Side-chain replacements in a minibinder against an archaeal Roadblock/LAMTOR2 protein

The target is a Roadblock/LAMTOR2 domain-containing protein from Archaea.

Target sequence: MLQRLLSEFLNQAGIEQAMMFDDRGRLLSAVAPKGQLPATDRAVSLTSAALDSSQQLGLGDLHEVWIEGDETVMIDIITPYRILMLNGTNGNIARWRHTTDHLRRQLATTPEI

Starting binder sequence: MKLKLSKEELKKIKEKAEKEVKENEKLLEELAKHEKGKNVTIIFTVEPNEEKIYLIYFSFEKFLEKFFGGNYKLSARYYKDGKLVIHIEPL

Modelled complex:
């Protein structure tokens, strides 16, 4: 169920992986190109650091992080317990955000299995 | 420029930001390790509180000074929907 929803992101140009984690770093679901393993260690480390920093510094509620270099990464806090990570090359972040916002309710509520 | 905070209030916020960076150094270093030399945008949902918004801004400023030596451009914008957008560019 959740994996089918995440596969919608692979229809976007430039998105190569889509992953959902909980706030403890447990992988809830992931999709990637055929024959590739999801790159989870970086996603968990970065997400955990961002959430802990936000909470301890009193910075408000973290919503999104975008990282743009040779590879583009978007991390979006769908709920406090569902963190979306999209990564790929030559992506259009505005389209990635639009797709995420379109699916946001479903991303928040679709059963893991 | 519209100023709601005094020079004294801003000074106190900057001192608090410096303390926060020291207390969270390990976590901030982890972020820096993975993203050096990249454009980073971070979005928070924040109550419309000028002191809190400036605290966030100065915390990032102190962090960037400490770990990147000021070779970054920092900008921030607060929107009506409650989003604070922080943008970090390598120079």

All structures here are computer models, and every effect on binding is predicted from them rather than measured.

Variant 1. What does N39G+T41V, in the binder's first strand, do to the starting design?

Result: Predicted affinity falls. Originally, the backbones of binder N39 and T41 hydrogen-bond to those of target E68 and W66. The variant cannot be placed reliably, so its contacts are unknown. Flexible glycine may loosen the strand pairing, but neither replacement is tested alone.

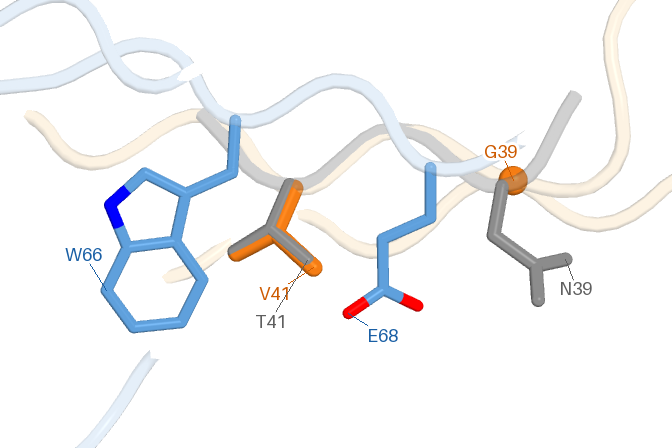
N39G+T41V beside target W66 and E68, with old side chains gray, new ones orange and target residues blue. Each close-up shows one of several predicted models, with close polar atoms joined by dashes; the description keeps to bonds found in a majority of the models.

Variant 2. How does N39E+T45S, in the same strand, compare with the start?

Result: It ranks lower. Binder N39 and T45 pair through their backbones with target E68 and D61, whereas the variant has no dependable model. Glutamate might be repelled by target E68, and serine favors strands less than threonine does; either could contribute.

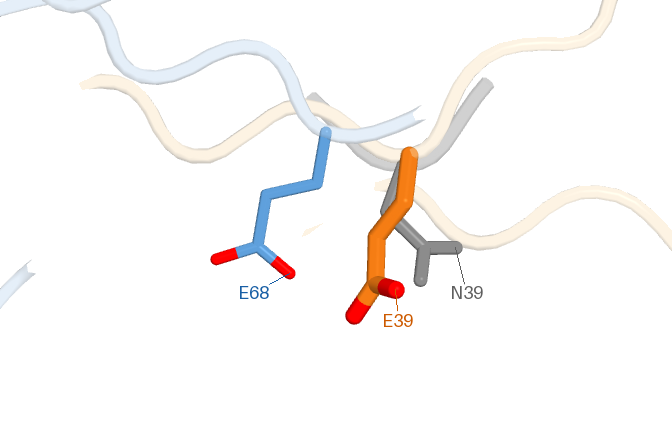
N39E with target E68.

Variant 3. What happens with L27E+I43K, which puts charges in the first helix and first strand?

Result: The variant comes out behind in the prediction. Binder L27 originally rests against target D52 and S53, while I43 meets target H63 and E64 through packing and backbone hydrogen bonds. The new arrangement is uncertain, though charged groups may be costly to bury at these sites.

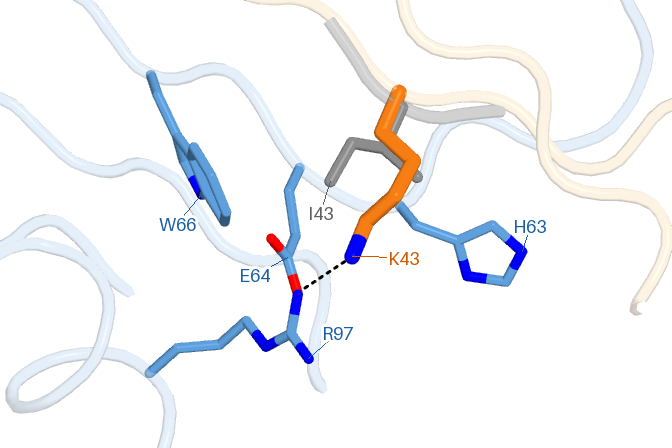
I43K with target H63, E64, W66 and R97.

Variant 4. How does the single strand replacement I43Y fare?

Result: It is predicted to diminish binding, and the start remains the running best. No trustworthy placement emerges to show what tyrosine touches. Since it offers the same backbone groups to target H63 and E64, the smaller, branched isoleucine may simply fit better.

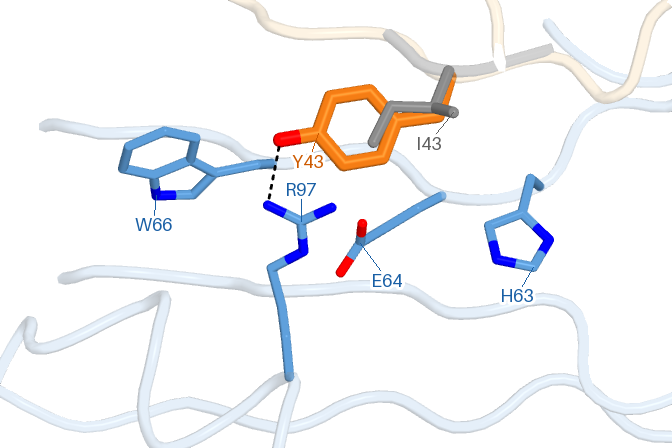
I43Y with target H63, E64, W66 and R97.

Variant 5. What follows from T41W+S59I, in the first strand and second helix?

Result: Predicted affinity rises sharply, and this becomes the running best. Binder W41 keeps threonine's backbone bond and packing with target W66 and also reaches E68. Binder S59 had no lasting contact, but I59 lies against target L57 and L59, a natural match of hydrophobic side chains. Elsewhere, binder H34 and T45 gain hydrogen bonds to target S45 and H63. This comparison alone cannot divide the credit.

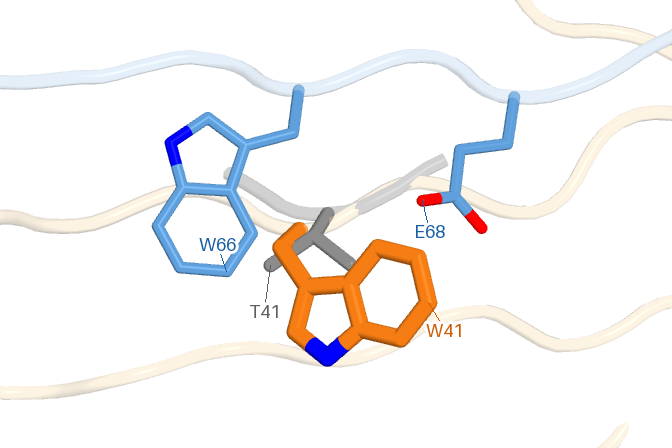
T41W with target W66 and E68.

Variant 6. With those replacements carried forward, what is the effect of T45N+I56L, in the first strand and second helix?

Result: The modelled interface deteriorates. Binder N45 retains the backbone bond to target D61 but only touches H63, to which threonine was hydrogen-bonded. Binder L56 still meets target L59, yet its neighbors I59 and F60 lose contact with target L57 and L59, respectively. Either the missing bond or the altered packing could be responsible.

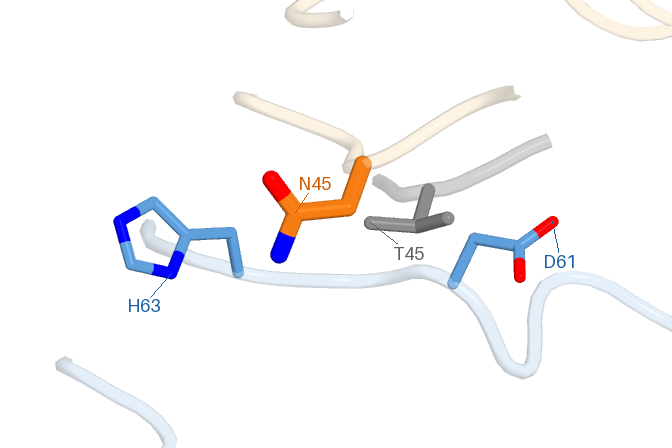
T45N with target D61 and H63.

Variant 7. What if W41T returns the strand to its original sequence?

Result: This comes out ahead in the prediction and becomes the running best. Binder T41 keeps the backbone bond and packing with target W66 while giving up E68. The contacts do not explain the gain, though threonine's preference for strands might. Only S59I now differs from the start, so it accounts for the large predicted advance, probably by covering target L57 and L59.

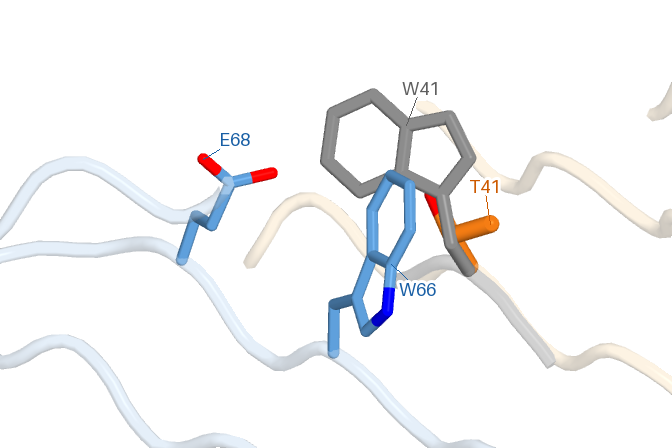
W41T with target W66 and E68.

Variant 8. Where does L27K+F44Y, in the first helix and first strand, rank?

Result: It ranks far lower. Binder K27 forms a salt bridge with target D52 but loses leucine's contact with S53, and binder E30 and H34 stop hydrogen-bonding to target S45. Binder Y44 touches target L59, D61 and L62 as phenylalanine did, although its hydroxyl may be poorly accommodated beside the leucines. The two effects cannot be separated.

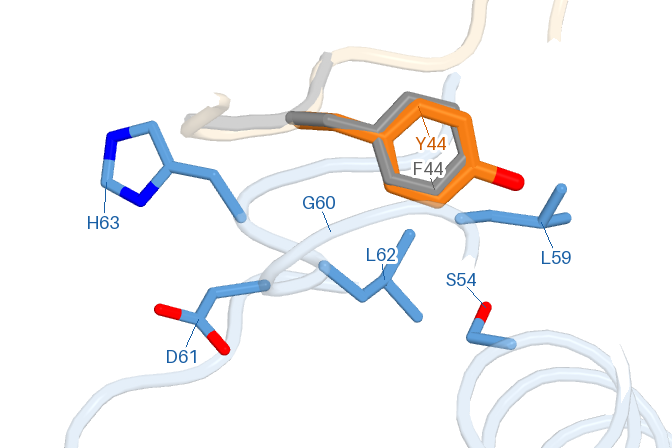
F44Y with target S54, L59, G60, D61, L62 and H63.

Variant 9. What does L27E do by itself?

Result: Predicted affinity falls steeply. In the running best, binder L27 lies across target D52, S53 and Q56; glutamate only grazes S53 and Q56. Binder L31 also leaves target A49, and the hydrogen bonds from E30 and H34 to target S45 disappear. Lost nonpolar packing and repulsion from target D52 plausibly unsettle this stretch of helix.

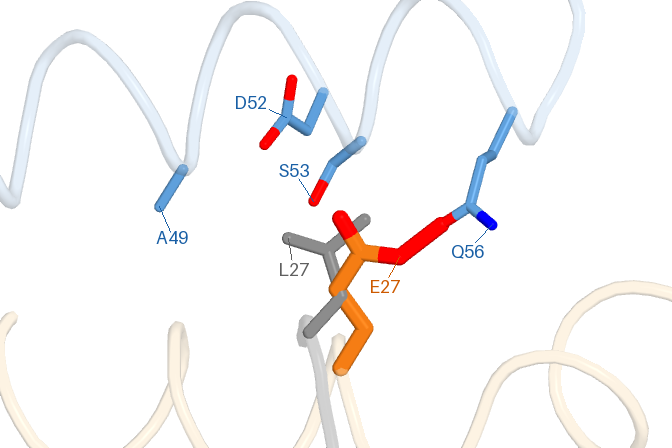
L27E with target A49, D52, S53 and Q56.

Variant 10. How does the design respond to L28Q, one position along the first helix?

Result: The modelled interface deteriorates markedly. Binder L28 contacts target L57, whereas glutamine finds no consistent partner. Binder L27 shifts from target D52 and Q56 toward A50, and a new salt bridge between binder K26 and target D52 does not compensate. A polar amide seems a poor substitute beside the target's leucine.

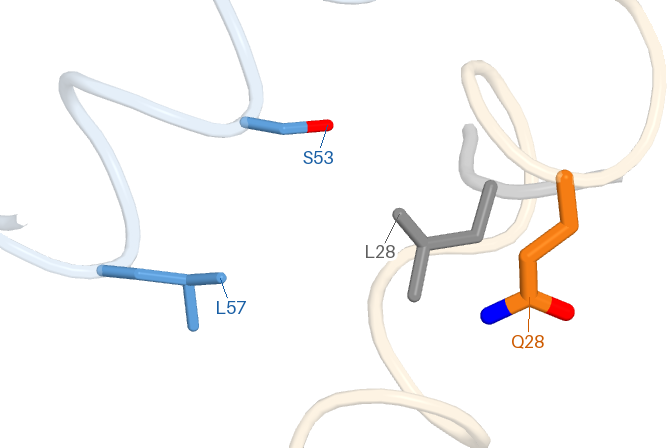
L28Q with target S53 and L57.

Variant 11. What comes of N39R+F60V, in the first strand and second helix?

Result: The pair is predicted to diminish binding greatly. Binder R39 preserves the backbone bond with target E68 and adds packing there. Binder V60, however, no longer reaches target L59 as F60 did, and strand contacts with target V65, W66 and D61 are reduced. Shrinking the phenylalanine is a plausible cause, but arginine may share the blame.

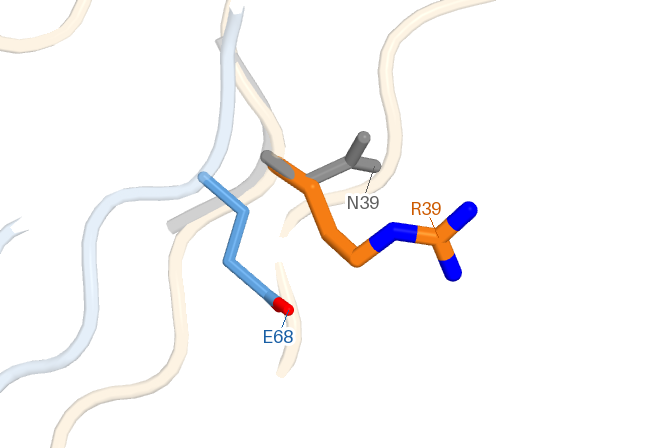
N39R with target E68.

Variant 12. What is predicted for H34E, near the end of the first helix?

Result: It ranks lower than the running best. Binder H34 sits against target S45 and L46, hydrogen-bonding to S45 and to the backbone of L46. Glutamate still touches L46 but trades those bonds for a salt bridge with target R42. The charge pair is apparently worth less than histidine's fit.

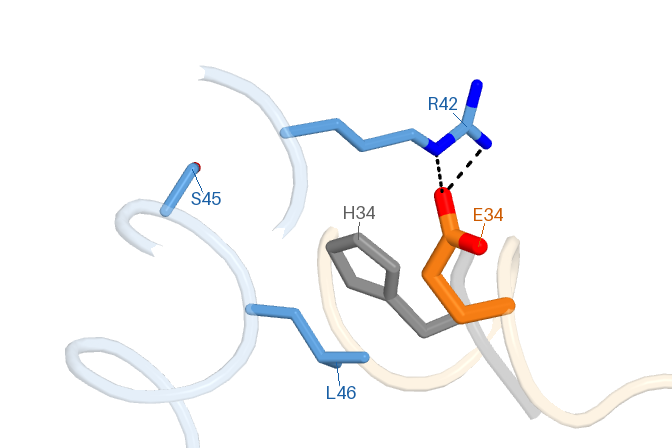
H34E with target R42, S45 and L46.

Variant 13. How does K52T, in the second helix, affect the prediction?

Result: The variant comes out far behind. Binder K52 donates a hydrogen bond to the backbone of target G58, in a loop, while threonine makes no persistent contact. The shorter side chain probably cannot span the gap, and its branching may also suit the helix less well.

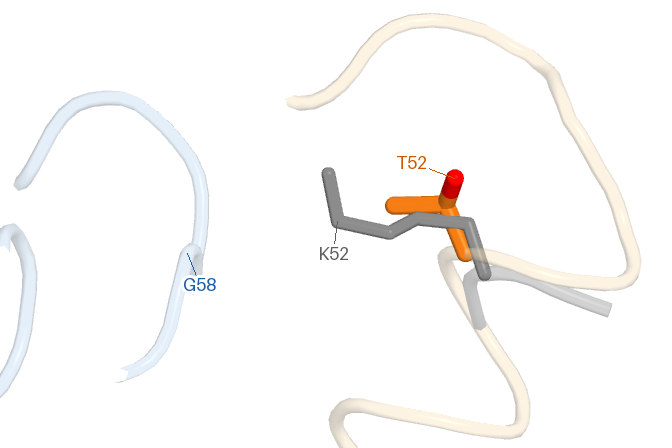
K52T with target G58.

Variant 14. What happens when the first-helix replacements are combined as L27E+H34E?

Result: Predicted affinity falls a long way. Binder E27 again only brushes target S53 and Q56, and E34 bridges to target R42 in place of histidine's contacts with S45 and L46. Each replacement is unfavorable alone, and the salt bridge does not rescue the combination.

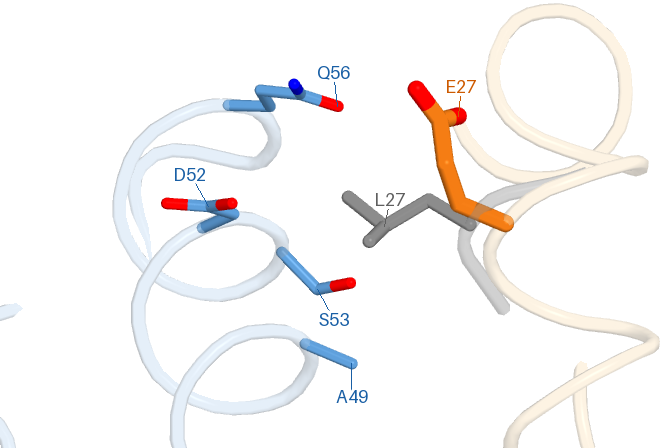
L27E with target A49, D52, S53 and Q56.

Variant 15. What does N24W, earlier in the first helix, do?

Result: It ranks much lower. Binder N24 touches target L57, and tryptophan extends to L59 as well. Meanwhile binder L27 loses its hold on target D52, S53 and Q56, although salt bridges form elsewhere. The large ring may displace the helix, costing more than its added hydrophobic contact provides.

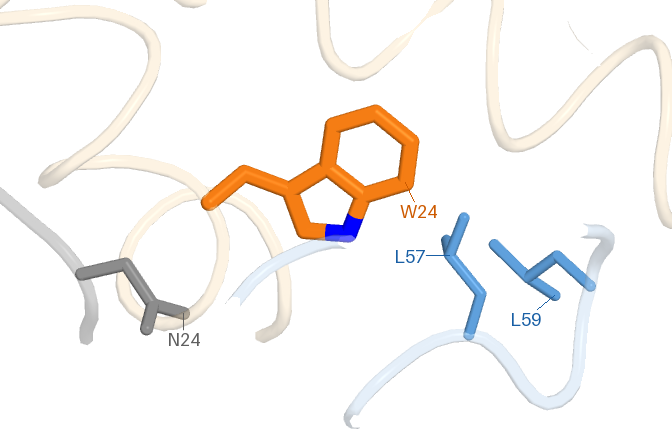
N24W with target L57 and L59, the old binder superimposed on the new pose.

Variant 16. How does L28Y+I56L, with a replacement in each of the first two helices, compare?

Result: The modelled interface deteriorates severely. Binder Y28 hydrogen-bonds to target S53 instead of packing against L57, while L56 stays on target L59. Binder N24 also loses target L57, and L27 loses target D52 and S53. As with L28Q, lost leucine packing may matter, but I56L appears only in pairs and its share is unknown.

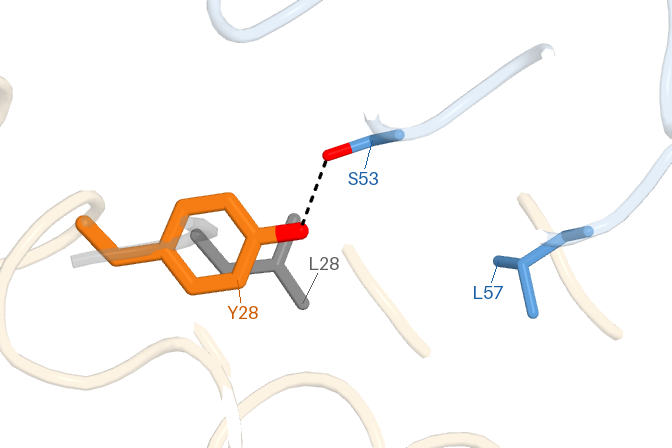
L28Y with target S53 and L57.

Variant 17. What is the outcome of E20L+I42R, in the first helix and first strand?

Result: The pair is predicted to boost binding and is carried forward in the running best. Binder position 20 remains marginal, with glutamate skimming target Q56 and L57 and leucine skimming only L57. Binder R42 rests against target V65 as isoleucine did, and binder T45 adds packing with target H63. These small shifts do not clearly explain the gain. A more positive binder may suit the target's acidic strand, but neither replacement can be credited alone.

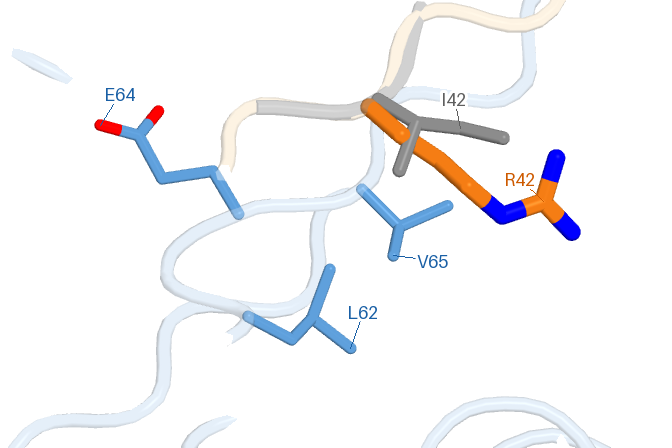
I42R with target L62, E64 and V65.

Variant 18. How does L27T+L31W, a turn apart on the first helix, fare?

Result: It comes out behind in the prediction. Binder T27 keeps leucine's partners and adds a hydrogen bond to target Q56. At binder position 31, contact moves from target A49 to S53 and L59, and binder E30 loses its bond to target S45. Tryptophan's bulk or threonine's weaker helix preference could outweigh the new contacts.

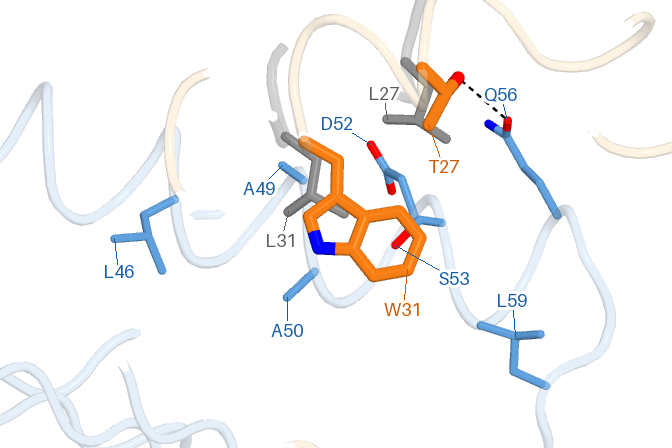
L27T+L31W with target L46, A49, A50, D52, S53, Q56 and L59.

Variant 19. What effect does I56S have in the second helix?

Result: Predicted affinity falls. Binder I56 packs against target L59, which serine scarcely reaches. A small polar side chain probably leaves that leucine less well covered.

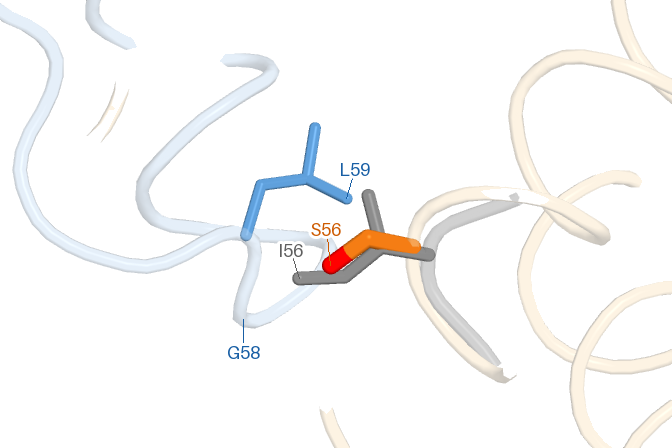
I56S with target G58 and L59.

The best design overall is variant 17, which carries E20L+I42R+S59I and ranks far higher than the start in the prediction.

Final binder sequence: MKLKLSKEELKKIKEKAEKLVKENEKLLEELAKHEKGKNVTRIFTVEPNEEKIYLIYFIFEKFLEKFFGGNYKLSARYYKDGKLVIHIEPL

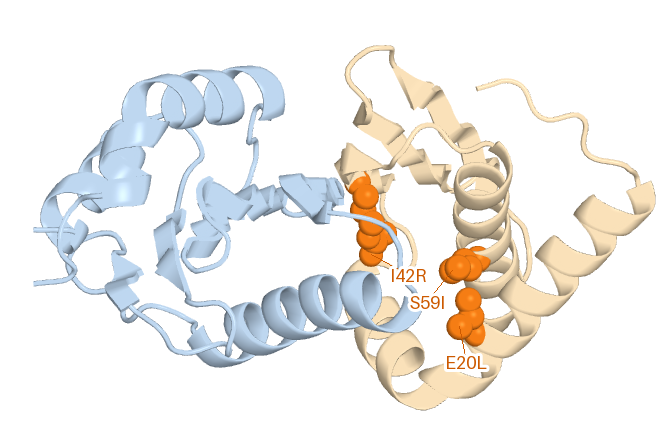
The whole final complex, with the target pale blue, the binder pale orange and the side chains of E20L+I42R+S59I as orange spheres.

The predictions favor a binder that covers target L57 and L59 with hydrophobic side chains. Isoleucine at binder position 59 gives the clearest gain, joining binder L28, F44, I56 and F60 around that patch. They also favor leucine at binder position 27 against the target helix, a modest side chain such as asparagine at 24, histidine at 34 for target S45 and L46, and lysine at 52, which can reach the backbone of target G58.

In the favored models, binder N39, T41, I43 and T45 pair through their backbones with the target strand running from D61 to E68. Compact, branched side chains do better than the aromatics tried at binder positions 41 and 43, while binder L20 and R42 are supported only as a pair.

The predictions argue against charge at binder position 27, polar replacements at 28 or 56, and tryptophan at 24. On this target, a new salt bridge or hydrogen bond is not expected to pay when it comes at the expense of existing packing.